Client: My target is the bacterial ribonuclease VapC: MTVAPTHLLDTSVYSQVLKPRPLPSVVRRWQQLGDDRLAISSICEAELLYGLALRGSERLYASYERALKDRLRMFAVDRAVAVAFAASKAAQREKGRMVADLDLLIAATAKAHGLVVATTNAKHFNLLEGLAVEDWSQ

My starting nanobody is: EVQLVESGGGLVQPGGSLRLSCVGSGRTFNKYPVGWYRQAPGQEPEFLARIRTNGIAYYADSVKGRFTISRDLAKSTVYLQMDYLKPEDTAVYYCNANPFSLVLDAWGQGTQVTVSS

Computed backbone of the complex, before any changes:
Amino acid sequence: MTVAPTHLLDTSVYSQVLKPRPLPSVVRRWQQLGDDRLAISSICEAELLYGLALRGSERLYASYERALKDRLRMFAVDRAVAVAFAASKAAQREKGRMVADLDLLIAATAKAHGLVVATTNAKHFNLLEGLAVEDWSQ
Amino acid sequence: EVQLVESGGGLVQPGGSLRLSCVGSGRTFNKYPVGWYRQAPGQEPEFLARIRTNGIAYYADSVKGRFTISRDLAKSTVYLQMDYLKPEDTAVYYCNANPFSLVLDAWGQGTQVTVSS
């Protein structure tokens, strides 16, 4: 029986695996849930890979291959995500708010799949209606 | 905490086979995917294969078709069946369930596999 994900990691949590000193709160919550409960969006993967490309470190990329590549379920930006994104962005514009498109796409992925966003930057997501958010910085 | 112990390594001729075992201790073993890695002297550890608790397996291209990972949750054991071994497969083999331990270089003792004629 396949276990379904419950949480979608944003980049601030996902990238902790590659840090020399990951936040203990992230390590604990990740280990309590287990990989089968965790997912990422393709946007989160893109942000991580962009960070690696900027660093240009062969060692860091090897760490990504060992620890993260093909580890977690990954959701693409498909039609359901696109619909959720469009609705959220329109609602934010109507309220005069400007939320970064990449954060909106991550949130839209979570909404489309009924997932809780796990982040160390909860303020990025707290303004978005209908989104369950967990702050993993604590 | 999950502690994992590797075993089953040895000396084998090219073309031979070995089966490695990764035995877990701790009450949460069944919550973790388990991966196999190897490290030759002077090299960074290389990912080989990972198996989730539901039995879904992933393989590095370097070993796909030759290595098979399997899992017995009742025995808290993960196996790596290695066939058609080559001298370049010579390394210390490790199993690991915790992605964060790679940052800390917190490997177990591992099990030596030597492929030599």

How does it sit on the target?

Consultant: The structures and all effects on binding are computed predictions, with no assay behind them. Numbering runs sequentially along each chain, without an antibody scheme.

The binder's CDR3 makes a largely hydrophobic contact: F100 nestles among the target's Q16, V17, P22, V27 and W30, with P99, L102 and V103 touching neighboring surfaces. CDR1 meets target Q31 and D35, while CDR2 reaches T2, D36 and R71. The binder's R50 lies near that R71, bringing two positive charges together. In the framework, Y37 and P45 engage target R66, and E44 forms salt bridges with target R59 and R66.

Client: What happens in the mutant Y32H/P99E?

Consultant: Y32 in CDR1 hydrogen bonds to the backbone of target Q31, and P99 rests against target W30 and R71. The predicted effect is negative, so the starting design remains the parent sequence. The mutant cannot be placed reliably. Trading a rigid proline for a charged, flexible residue may unsettle CDR3, but either substitution could be responsible.

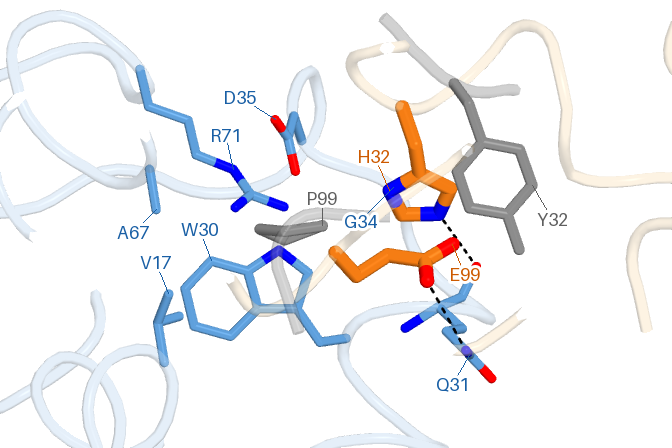
P99E and Y32H near target W30, Q31, D35 and R71, with old side chains gray, new ones orange and target residues blue. Here and below, any dashes link polar atoms that lie close in one sampled model; the text follows the consensus of the predictions, so the two can differ.

Client: And F100Y?

Consultant: F100 sits in the patch lined by target V17, P22, V27 and W30. Adding a hydroxyl has a negative predicted effect. No dependable pose emerges, but such nonpolar surroundings would probably offer a buried hydroxyl little room and no good partner. Phenylalanine stays.

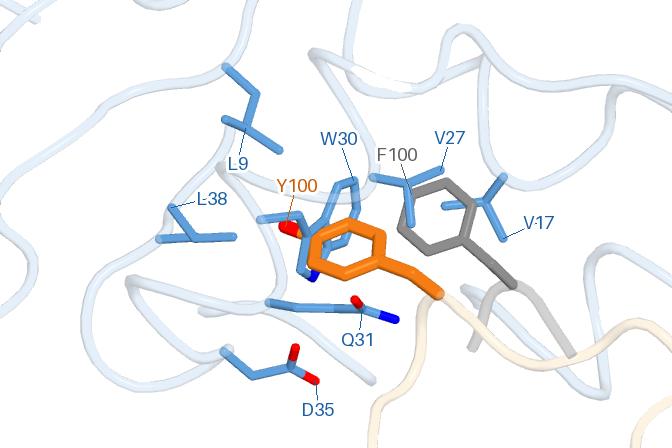
F100Y laid onto the earlier design's pose, among target V17, V27, W30 and Q31.

Client: How about Y58R/N98L?

Consultant: Y58 in CDR2 grazes target D70, and N98 in CDR3 hydrogen bonds to target Q31. Here the predicted effect is positive, and this mutant becomes the parent sequence.

L98 lies against target A67 and R71, while R58 lightly brushes the target from D70 to R73. F100 adds contact with target V26 and a backbone hydrogen bond to R71. The binder's R50 no longer crowds R71, though P99 loses its packing there and E44 loses its bridge to target R59. Leucine plausibly suits the alanine and the arginine's hydrocarbon stem, and R58 may complement the acidic D70. Neither substitution can take sole credit.

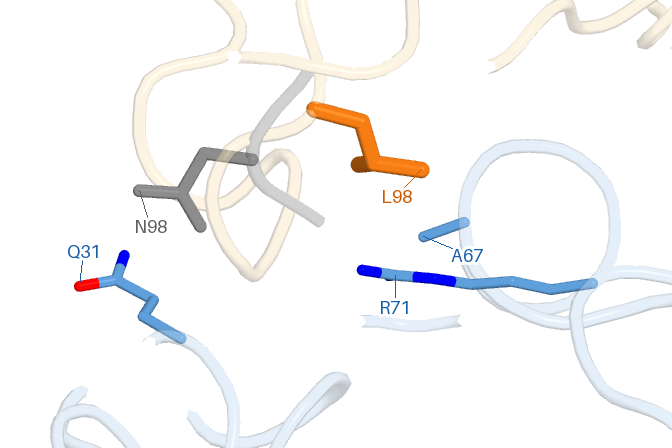
N98L with target Q31, A67 and R71.

Client: What does N54H/L102F do?

Consultant: In the parent sequence, N54 in CDR2 hydrogen bonds to target D36, and L102 leans on target R66 and A67. The predicted effect is strongly negative, and both substitutions are dropped. Without a trustworthy pose, I can only suggest that one or both rings fit poorly where the smaller residues sit.

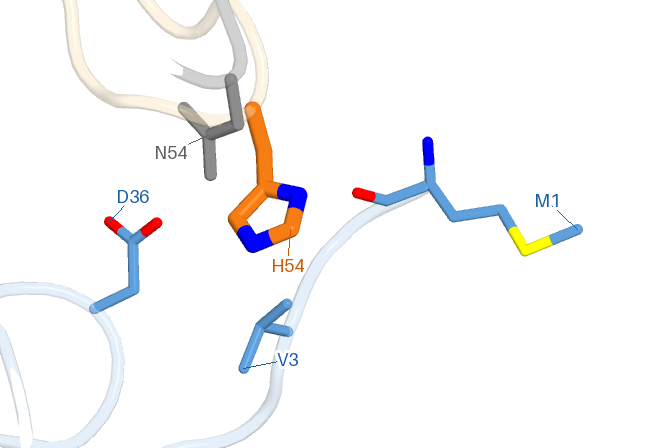
N54H beside target M1, V3 and D36.

Client: And D105E?

Consultant: D105, in CDR3, has no consistent contact with the target. The substitution has a positive predicted effect and joins the parent sequence. E105 forms a salt bridge with target R66, probably because the extra methylene brings its carboxylate within reach.

The pose also shifts. In CDR1, K31 gains a hydrogen bond to the backbone of target Q32 and contact with G34, and P33 meets target R71. Y37 gives up its bond to the backbone of target R66, and R52 loses a salt bridge with target D36. The benefit may therefore reflect more than one charge pair.

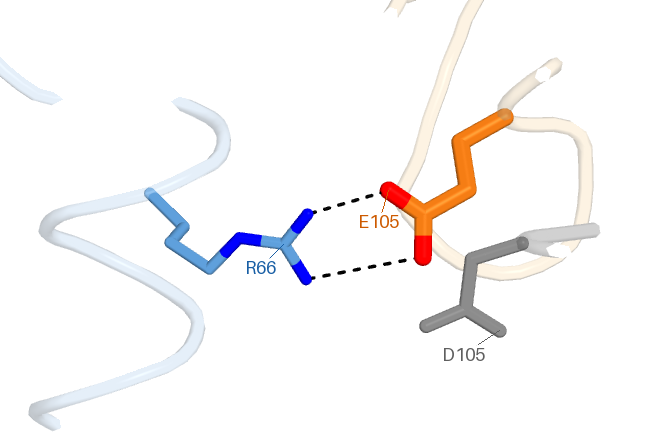
D105E and target R66, with the old binder laid onto the new pose.

Client: What about L102Y?

Consultant: L102 now lies along a target helix, touching S63, R66 and A67. The predicted effect is sharply negative, so leucine stays. Tyrosine touches the same three residues, leaving the result unexplained by contacts alone. Its longer, flat side chain may match the helix surface less well.

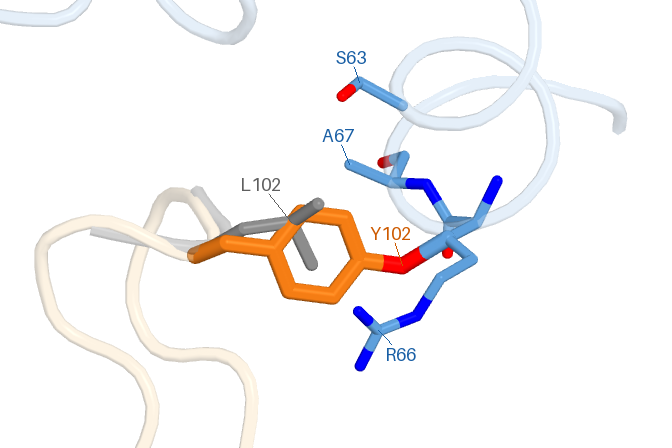
L102Y against target S63, R66 and A67.

Client: How does Y32F/N54S fare?

Consultant: Both old residues are peripheral at this stage: Y32 skims target Q31, and N54 skims target T2 and D36. Together the substitutions give a positive predicted effect, and both are carried forward. F32 has faint contact with target D35 and R71, while S54 hydrogen bonds through its backbone to target D36. The smaller serine may let CDR2 settle closer, though its share cannot be separated from that of Y32F.

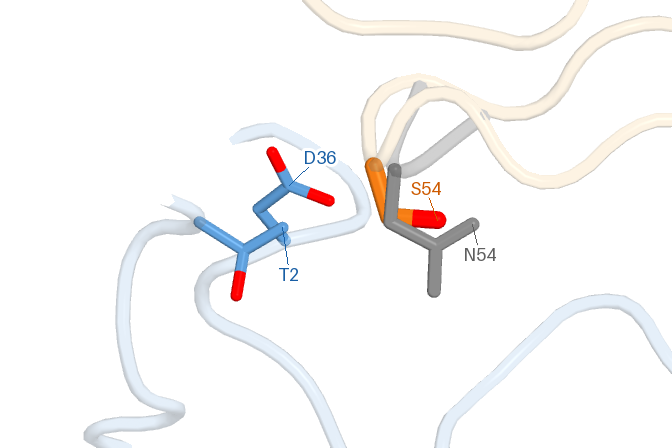
N54S with target T2 and D36.

Client: And V103I?

Consultant: V103 in CDR3 rests on target P20. The predicted effect is neutral, and the parent sequence keeps valine. Isoleucine contacts target P22 instead, apparently exchanging one hydrophobic contact for a comparable one.

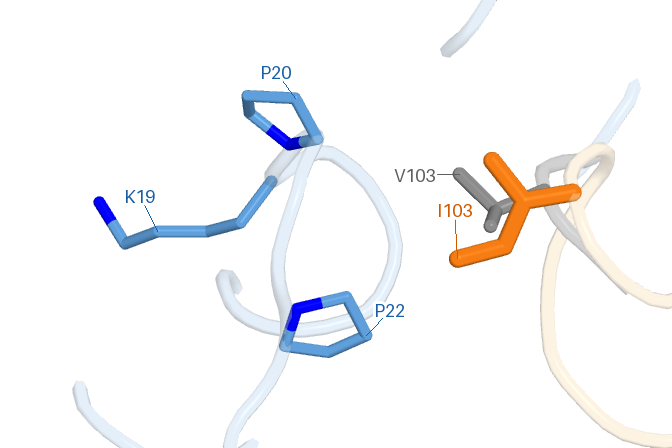
V103I beside target K19, P20 and P22.

Client: What comes of P33A/L102P?

Consultant: P33 sits against target D35 and R71, and L102 against target S63, R66 and A67. This mutant's predicted effect is strongly negative, so it is set aside. A33 makes no lasting contact, P102 retains only A67, and V103 loses target P20. Both substitutions remove packing surface, and proline may also distort the CDR3 backbone.

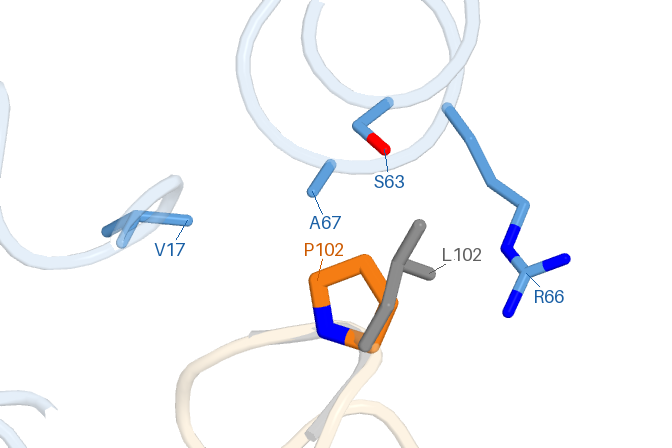
L102P near target V17, S63, R66 and A67.

Client: And S54P/L102D?

Consultant: S54 has its backbone bond to target D36, and L102 has its three helix contacts. The predicted effect is negative by a wide margin, and neither substitution is kept. P54 touches target T2 but lacks the D36 bond, consistent with proline having no backbone amide hydrogen. D102 hydrogen bonds to target S63 in place of leucine's packing and forms no salt bridge with R66. Either loss could matter, and a nearby opposite charge evidently does not guarantee a pairing.

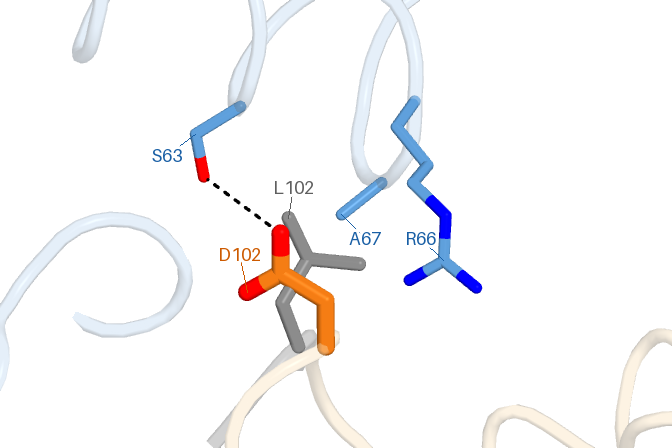
L102D with target S63, R66 and A67.

Client: What about R50K?

Consultant: R50 makes only glancing contact with target E65, R66 and K69. Lysine is essentially neutral in its predicted effect, so arginine remains. K50 still brushes E65 and R66, and preserving the charge at such a loose contact probably changes little.

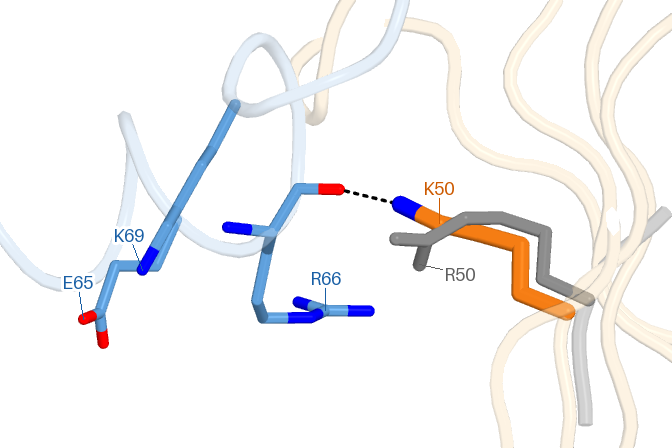
R50K near target E65, R66 and K69.

Client: How does T53N/P99H turn out?

Consultant: T53 in CDR2 hydrogen bonds to target D36, while P99 now only skirts target W30, Q31 and R71. A large negative predicted effect leaves the parent sequence unchanged.

N53 keeps the bond and adds packing against D36, and H99 just reaches Q31. F32 gains contact with target W30 and Q31, and V103 with target P22, but L98 loses its backbone hydrogen bond to target R71. Proline may hold CDR3 in shape for that bond, which would also fit Y32H/P99E, although neither mutant isolates position 99.

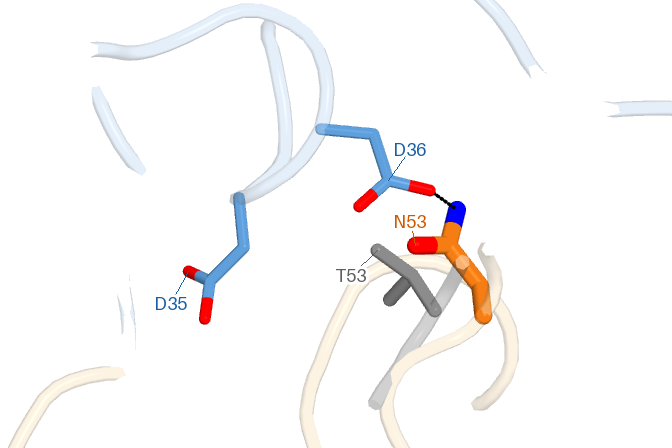
T53N beside target D35 and D36.

Client: And L98H?

Consultant: Besides its backbone bond to target R71, L98 packs against target A67. The predicted effect is heavily negative, and leucine is retained. The mutant has no reliable pose to inspect. A polar, rigid ring may be a poor replacement for an aliphatic side chain beside that alanine.

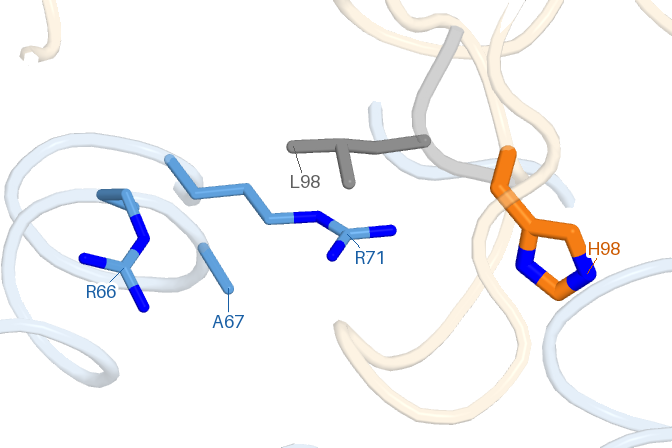
L98H with target R66, A67 and R71.

Client: What happens with L98R/E105Y?

Consultant: L98 has those same contacts, and E105 pairs with target R66. For this pair the predicted effect is strongly negative, so both are discarded. Its placement is uncertain, but arginine would bring positive charge toward target R66 and R71 just as tyrosine removes a compensating negative charge. Either change could contribute.

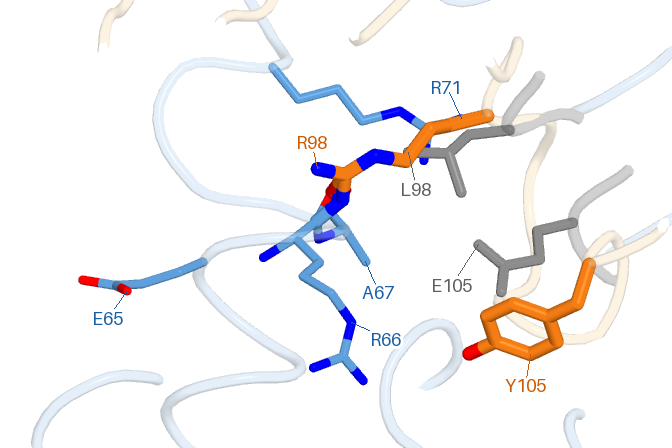
L98R and E105Y near target E65, R66, A67 and R71.

Client: And S101G?

Consultant: S101 in CDR3 rests against target V17. The predicted effect is positive, and glycine enters the parent sequence. G101 scarcely touches V17, V103 adds contact with target P22, and S54 loses its backbone bond to target D36. These contacts do not clearly explain the gain, though glycine's flexibility may help its hydrophobic neighbors settle.

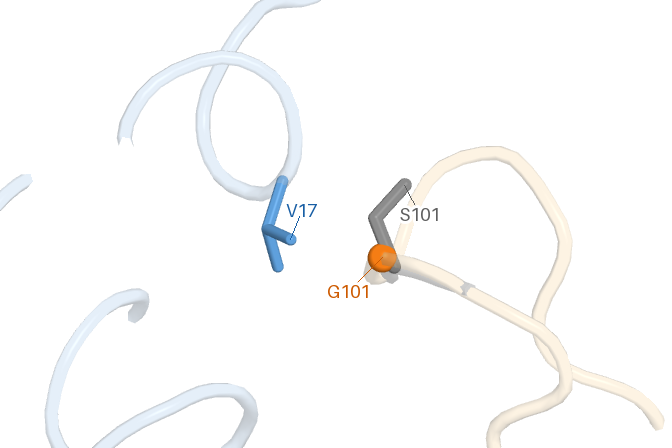
S101G beside target V17.

Client: Which design is best overall?

Consultant: It carries Y32F/N54S/Y58R/N98L/S101G/D105E: EVQLVESGGGLVQPGGSLRLSCVGSGRTFNKFPVGWYRQAPGQEPEFLARIRTSGIARYADSVKGRFTISRDLAKSTVYLQMDYLKPEDTAVYYCNALPFGLVLEAWGQGTQVTVSS

Relative to the start, the predicted effect is strongly positive, and the interface is modelled with confidence.

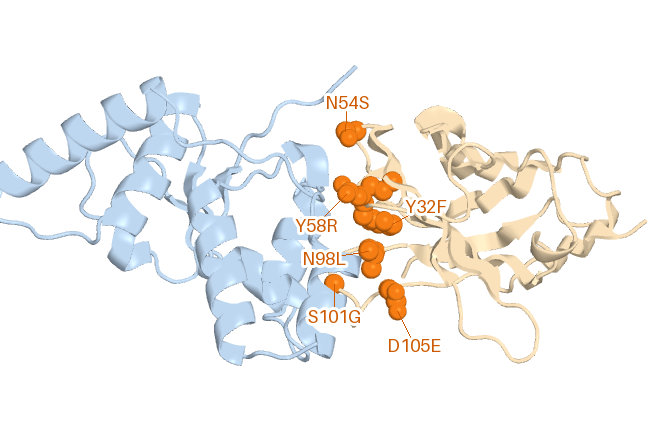
The whole final complex, with the target pale blue, the binder pale orange and side chains that differ from the start as orange spheres.

Client: So what does this target want from a binder?

Consultant: The predictions favor a hydrophobic CDR3 with closely fitted shapes. That means phenylalanine at 100 for the target patch of Q16, V17, P22, V26, V27 and W30, and leucine at 102 along target S63, R66 and A67. Leucine is also preferred at 98, where the backbone bonds to target R71. Valine or isoleucine serves at 103, near target P20 and P22, while P99 and G101 probably support the loop's shape.

Around that core, they favor polar partners: E105 and Y37 for target R66, R58 and R52 for target D70, T53 for target D36, and K31 for the target backbone at Q32 and D35. F32 and S54 are favored as a pair, and position 50 accepts arginine or lysine.

They argue against tyrosine at 100 or 102 and histidine at 98. With less certainty, because the substitutions come in pairs, they also discourage phenylalanine, proline or aspartate at 102, arginine at 98, replacing P99, and giving up the glutamate that reaches target R66.